# Substitutions in a minibinder against a Polynucleobacter MarR family transcriptional regulator

Target, a MarR family transcriptional regulator from Polynucleobacter: MKTLISLNATGFEYFLFMESKDAVHKKYDISERECFILRVISQSYIRNQKMRVSDVLALKDFASPATLHGIVKSLIKKGNLSVLLDAVDGRVKYLEPTPLTLKMYKEMTKNFMKIGRGN

Starting binder: SNPNSAIARSLRRETLEGLDEEISYVSRYLRERKDLSEEQREFARSRLEGLRELREIVKNDPSLSAIELDNLKIFVYFMHLGFKEETQ

The two are predicted to dock like this:
Amino acid sequence: MKTLISLNATGFEYFLFMESKDAVHKKYDISERECFILRVISQSYIRNQKMRVSDVLALKDFASPATLHGIVKSLIKKGNLSVLLDAVDGRVKYLEPTPLTLKMYKEMTKNFMKIGRGN
Amino acid sequence: SNPNSAIARSLRRETLEGLDEEISYVSRYLRERKDLSEEQREFARSRLEGLRELREIVKNDPSLSAIELDNLKIFVYFMHLGFKEETQ
């Protein structure tokens, strides 16, 4: 699939986009699956729809609950996610992106915008 | 991951929506700006052709995974930012 986008201008831009994205993720030690889950959580957070850990574990179409839990724990350990306990029910854990995650996304944006300008 | 999963279907829809919005934006730019140089027109036409090609891929390729669709969604957003930056 990755090779179905033709090598016209848009296909070349996508290749450079992917190279730039992969470089940032390597710098921050984020795997492809971790990147995806982190983005799902971050996008929901921005939309004022904070995800609970249980909401992430319910993404069974993507991976098993055990795998998803491992991804969440890894992202917390790496500092990309923080946990906020619900004030009323302490068994409920919400997930939020951290300033480290924001820094990573800002770096990705800056790097991609430079590709368009300077080569 | 399963390309027919609920997550993949949602990401495909969102990506197609983003593509349709950007195609409309670039199309209006070409149609409504009468003061464009040939170079500026060629830039926008090339972008529009690429967006349309990408739209057909996203619409018609059932094997795109949730991760691939998410990457394409992000890429479309950056194409929009790049177009605005270049055509301010």

All structures and binding outcomes below were computed predictions, not measurements.

Candidate 1. The Glu85→Tyr variant was predicted to bind about as tightly as the parent sequence, the best design to date. In binder helix 3, tyrosine kept glutamate's packing against target Met113 and Arg117 but lost the salt bridge to Arg117, suggesting that this charge pair was replaceable. The parent stood.

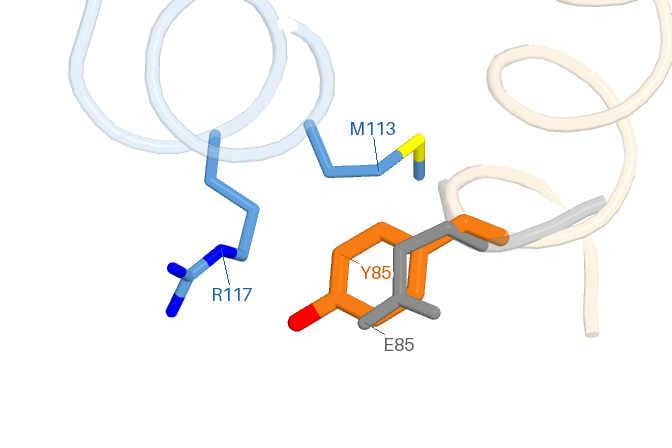
Glu85→Tyr beside target Met113 and Arg117, with the old side chain gray, the new one orange and target residues blue. Dashes in these pictures mark polar contacts in a single prediction; some don't hold up in repeat predictions, and the text doesn't count them.

Candidate 2. Leu81→Val appeared to leave predicted binding about as strong as the parent's and was not kept. The shorter helix 3 side chain still reached target Met113, so leucine's extra length seemed unnecessary.

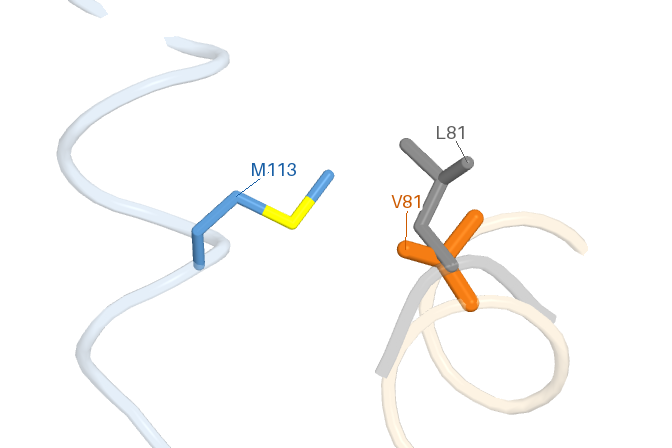
Leu81→Val beside target Met113.

Candidate 3. With Glu68→Gln + Ile74→Ala, the modelled complex seemed just as tightly bound, and the parent stood. In helix 3, position 68 exchanged packing on target Met1 for a glancing contact with Tyr14, while alanine only grazed target Phe17 and Arg39, against which isoleucine had rested. Neither original contact appeared essential.

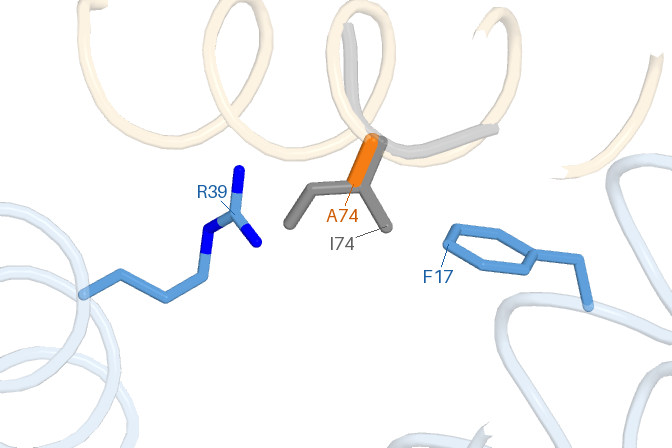
Ile74→Ala beside target Phe17 and Arg39.

Candidate 4. The Phe75→His variant was predicted to bind far less tightly and was discarded. Phe75, in helix 3, had lain against target Thr10, Glu13, Tyr14, Phe17 and Phe112. Histidine yielded no reliable model of the complex, probably because a smaller, polar ring suited this largely aromatic site poorly.

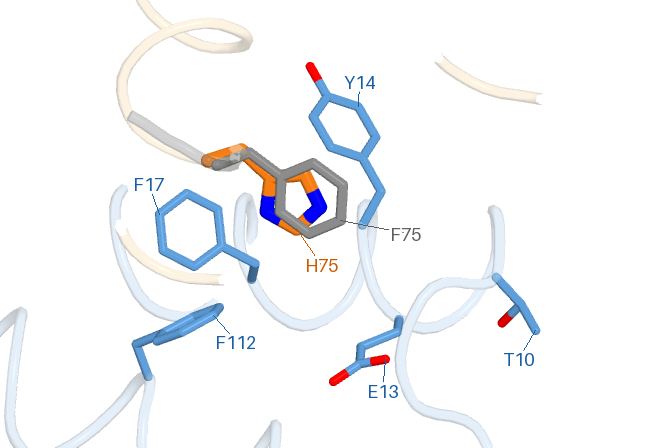
Phe75→His among target Thr10, Glu13, Tyr14, Phe17 and Phe112.

Candidate 5. Glu53→Gln + Met79→Gln appeared to strengthen predicted binding and became the parent sequence. Position 53 in helix 2, previously without a stable contact, hydrogen-bonded to target Asn8. In helix 3, methionine had only brushed target Thr10, Glu13 and Phe112, whereas glutamine hydrogen-bonded to Glu13. Amides suit such polar partners, but neither substitution could be credited alone.

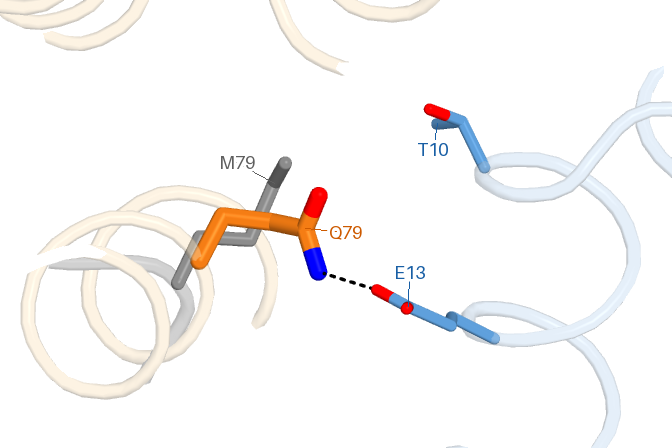
Met79→Gln beside target Thr10 and Glu13.

Candidate 6. With Asp70→Trp, the modelled complex seemed much more loosely bound, and the substitution was dropped. Tryptophan in helix 3 kept the packing on target Phe36 and Arg39 and added Cys35, but forfeited the salt bridge to Arg39. Binder Asn71 also lost its hydrogen bond to target Lys21. Added bulk apparently could not replace these polar interactions.

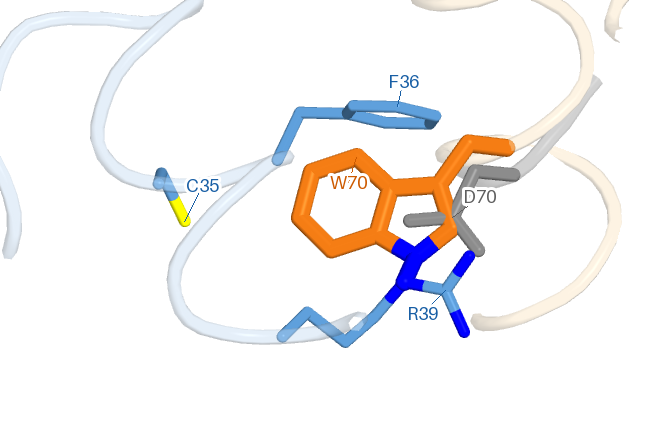
Asp70→Trp beside target Cys35, Phe36 and Arg39.

Candidate 7. The Ala6→Pro variant was predicted to bind about as tightly as the parent, which stood. Proline in helix 1 packed against target Asp61, which alanine had only skimmed, but this small contact with a charged loop residue seemed to add little.

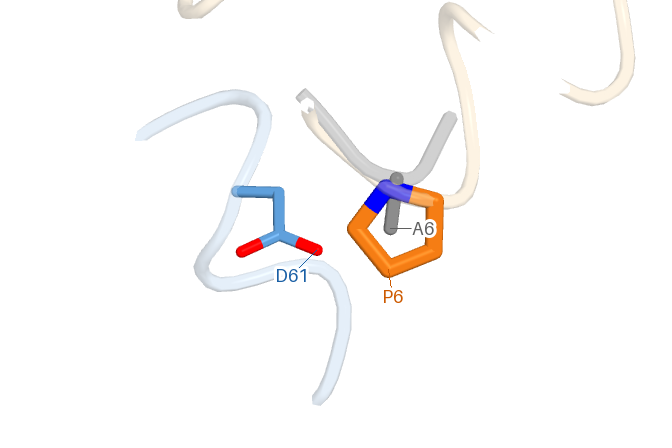
Ala6→Pro beside target Asp61.

Candidate 8. Leu81→Glu appeared to strengthen predicted binding and was carried forward. Like leucine and valine, glutamate packed on target Met113, and it formed no salt bridge. Elsewhere, binder Arg47 gained a hydrogen bond to the backbone of target Gly116, and binder Ile74 and Glu85 packed on target Phe112 and Arg117, respectively. Those additions had also accompanied Asp70→Trp, so they did not clearly explain the gain.

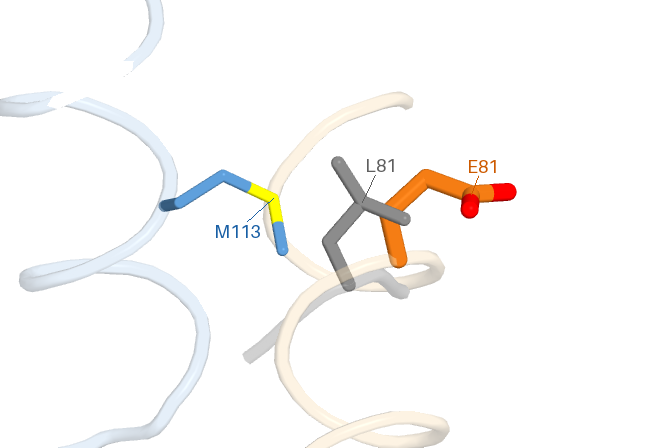
Leu81→Glu beside target Met113.

Candidate 9. With Leu54→Phe, the modelled complex seemed just as tightly bound, and the parent stood. The ring reached from helix 2 to target Thr10, Gly11 and Tyr14, where leucine had made no lasting contact. The newly gained contacts of binder Arg47 and Ile74 disappeared, perhaps offsetting any benefit.

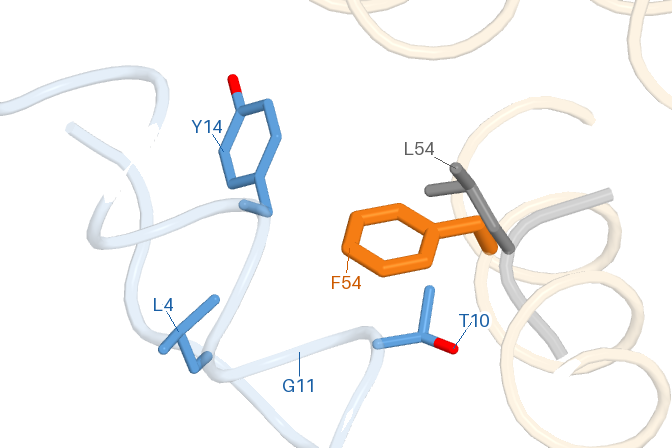
Leu54→Phe beside target Leu4, Thr10, Gly11 and Tyr14.

Candidate 10. The Leu72→Asp variant was predicted to bind far less tightly and was discarded. Leucine in helix 3 had rested on target Tyr14, whereas aspartate left the binder without a dependable placement. A short, charged side chain was probably ill suited to covering an aromatic ring, and may also have weakened the helix.

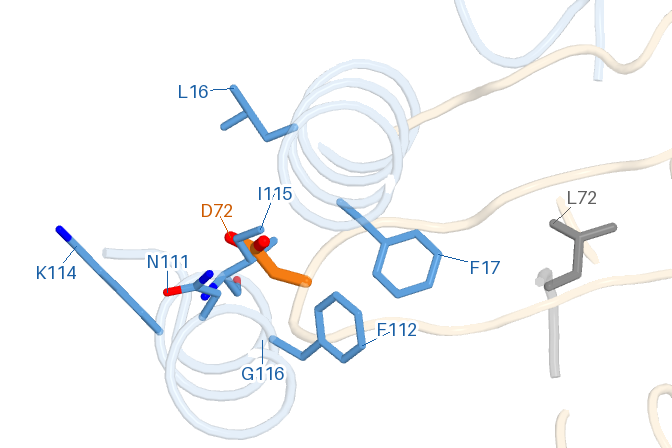
Leu72→Asp, with the variant overlaid on the parent's pose and target Leu16, Phe17, Asn111, Phe112, Lys114, Ile115 and Gly116 drawn.

Candidate 11. Phe78→Leu appeared to weaken predicted binding greatly and was dropped. The helix 3 phenylalanine had lain against target Thr109, Phe112 and Met113; leucine kept Phe112 and reached Phe17 but lost the others. Hydrophobicity alone seemed insufficient, suggesting a need for the broad, flat ring.

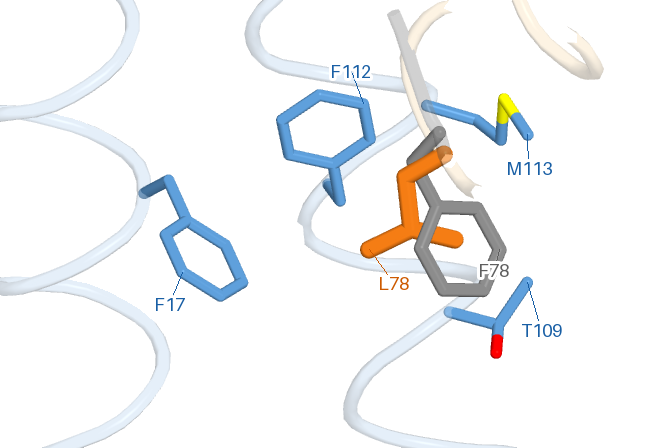
Phe78→Leu among target Phe17, Thr109, Phe112 and Met113.

Candidate 12. With Ser5→Gly + Ser10→Arg, the modelled complex seemed just as tightly bound, and the parent stood. Glycine in the binder's opening loop gave up most of serine's contact with target Asp61, while position 10 in helix 1 made no stable contact with either side chain. Both positions appeared peripheral.

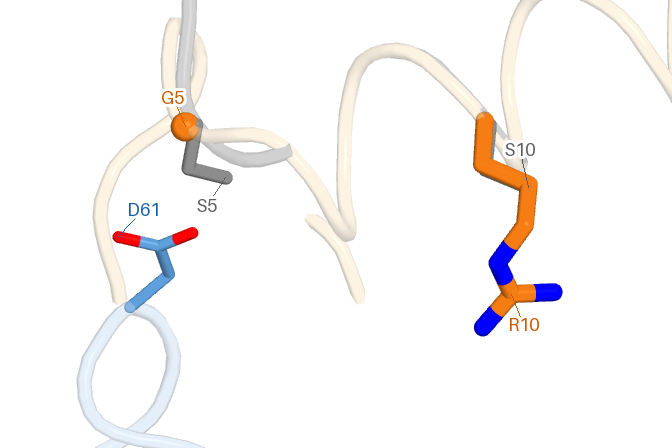
Ser5→Gly and Ser10→Arg, with target Asp61 drawn.

Candidate 13. The Glu86→Ala variant was predicted to bind more tightly and became the parent sequence. Near the end of helix 3, both side chains packed on target Arg117, and glutamate had formed no salt bridge there. Binder Phe43 now also met Arg117, so the smaller residue may have let the arginine settle against that ring.

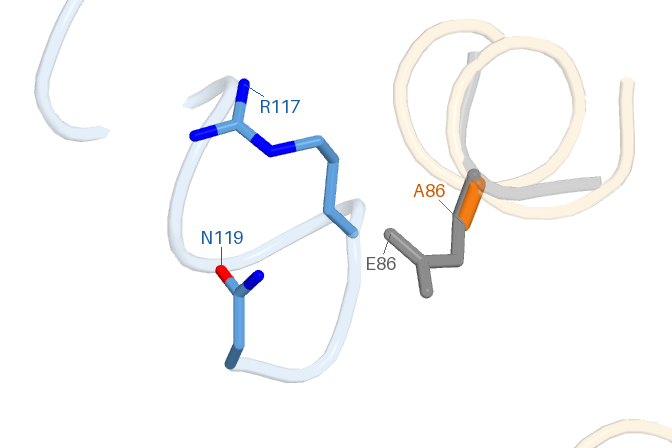
Glu86→Ala beside target Arg117 and Asn119.

Candidate 14. Arg47→Leu + Asp70→Ser appeared to weaken predicted binding and was not kept. In helix 2, arginine's salt bridge to target Glu13 and hydrogen bond to Gly116 gave way to packing on Ala9 and Thr10 and a backbone hydrogen bond to Thr10. Serine reduced the salt bridge with target Arg39 to a hydrogen bond, and binder Asn71 lost its bond to target Lys21. Lost charge pairing was a plausible cause, although the substitutions were not separated.

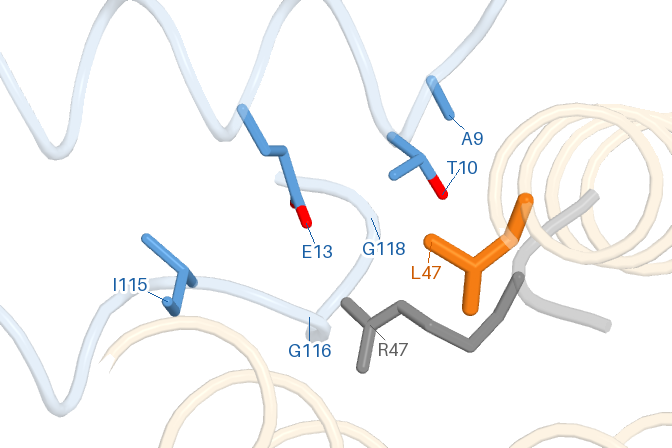
Arg47→Leu near target Ala9, Thr10, Glu13, Ile115, Gly116 and Gly118.

Candidate 15. With Leu11→Asn, the modelled complex seemed just as tightly bound, and the parent stood. Asparagine in helix 1 retained little of leucine's packing on target Phe36, but binder Ile7 gained contact with that ring and may have compensated.

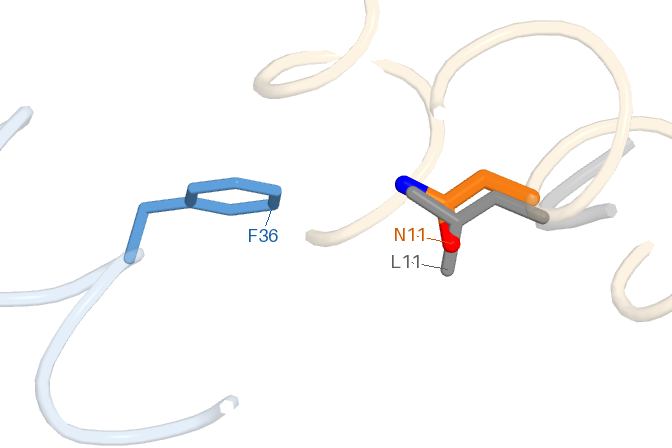
Leu11→Asn beside target Phe36.

Candidate 16. The Asp61→Asn variant of the binder was predicted to bind about as tightly as the parent and was not kept. Neither side chain at this loop position engaged the target consistently, so its charge probably mattered little.

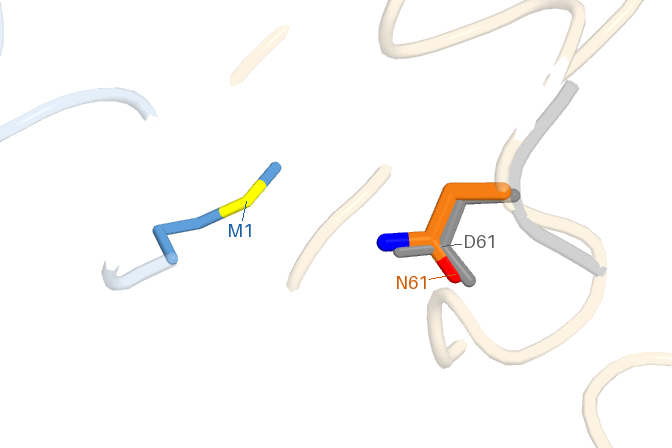
Binder Asp61→Asn, with target Met1 drawn.

Candidate 17. Ile67→Thr + Gly82→Leu, both in helix 3, appeared to weaken predicted binding greatly, and the pair was discarded. Threonine kept target Glu32, Phe36 and Phe62 but lost Arg33. Leucine pressed against target Met113 and Gly116, which glycine had only grazed, while binder Phe43 and Arg47 lost their contacts with the target's Gly116 to Gly118 stretch. Crowding at 82 or added polarity at 67 could have been responsible.

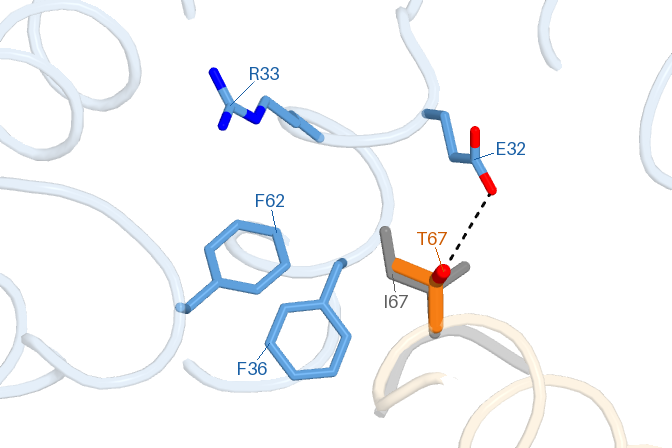
Ile67→Thr beside target Glu32, Arg33, Phe36 and Phe62.

Candidate 18. With Ala6→Pro + Glu68→Asp, the modelled complex seemed just as tightly bound, and the parent stood. Proline, which lacks a backbone NH, replaced alanine's backbone hydrogen bond to target Asp61 with packing. Position 68 exchanged a faint contact with target Tyr14 for packing on Met1. Both positions again appeared tolerant.

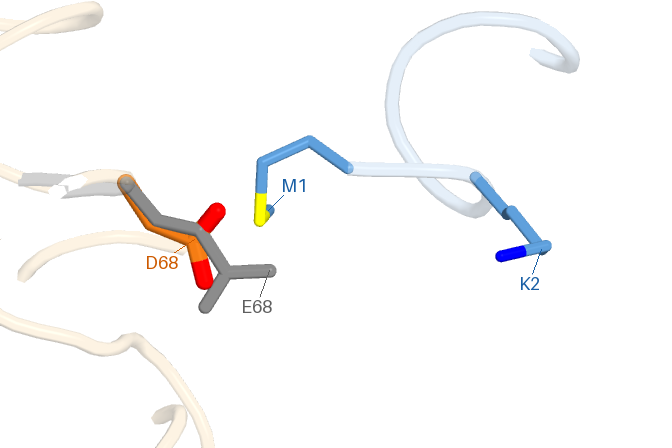
Glu68→Asp beside target Met1 and Lys2.

The best design was candidate 13, which carried Glu53→Gln + Met79→Gln + Leu81→Glu + Glu86→Ala. It was predicted to bind far more tightly than the starting binder, with a confidently modelled interface.

Final binder: SNPNSAIARSLRRETLEGLDEEISYVSRYLRERKDLSEEQREFARSRLEGLRQLREIVKNDPSLSAIELDNLKIFVYFQHEGFKEATQ

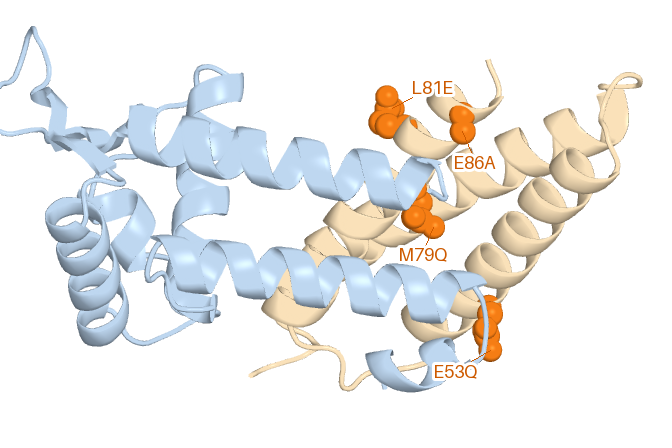
The whole final complex, with the target pale blue, the binder pale orange and side chains that differ from the start as orange spheres.

For this target, the predictions favored an interface carried by binder helix 3, with phenylalanines at 75 and 78 against the surface around target Phe17 and Phe112, and hydrophobic Leu72 on target Tyr14. They also favored keeping Asp70 opposite target Arg39 and, on less direct evidence, Arg47 opposite Glu13. Glutamines at binder positions 53 and 79, tested only together, suited target Asn8 and Glu13, while glutamate was preferred at 81 and a small alanine at 86. The helix 1 positions tested, along with 68, 74 and 85, appeared tolerant. The predictions argued against histidine at 75, leucine at 78, aspartate at 72 and tryptophan at 70, and against removing the charges of Arg47 and Asp70 together or replacing Ile67 and Gly82 with threonine and leucine together.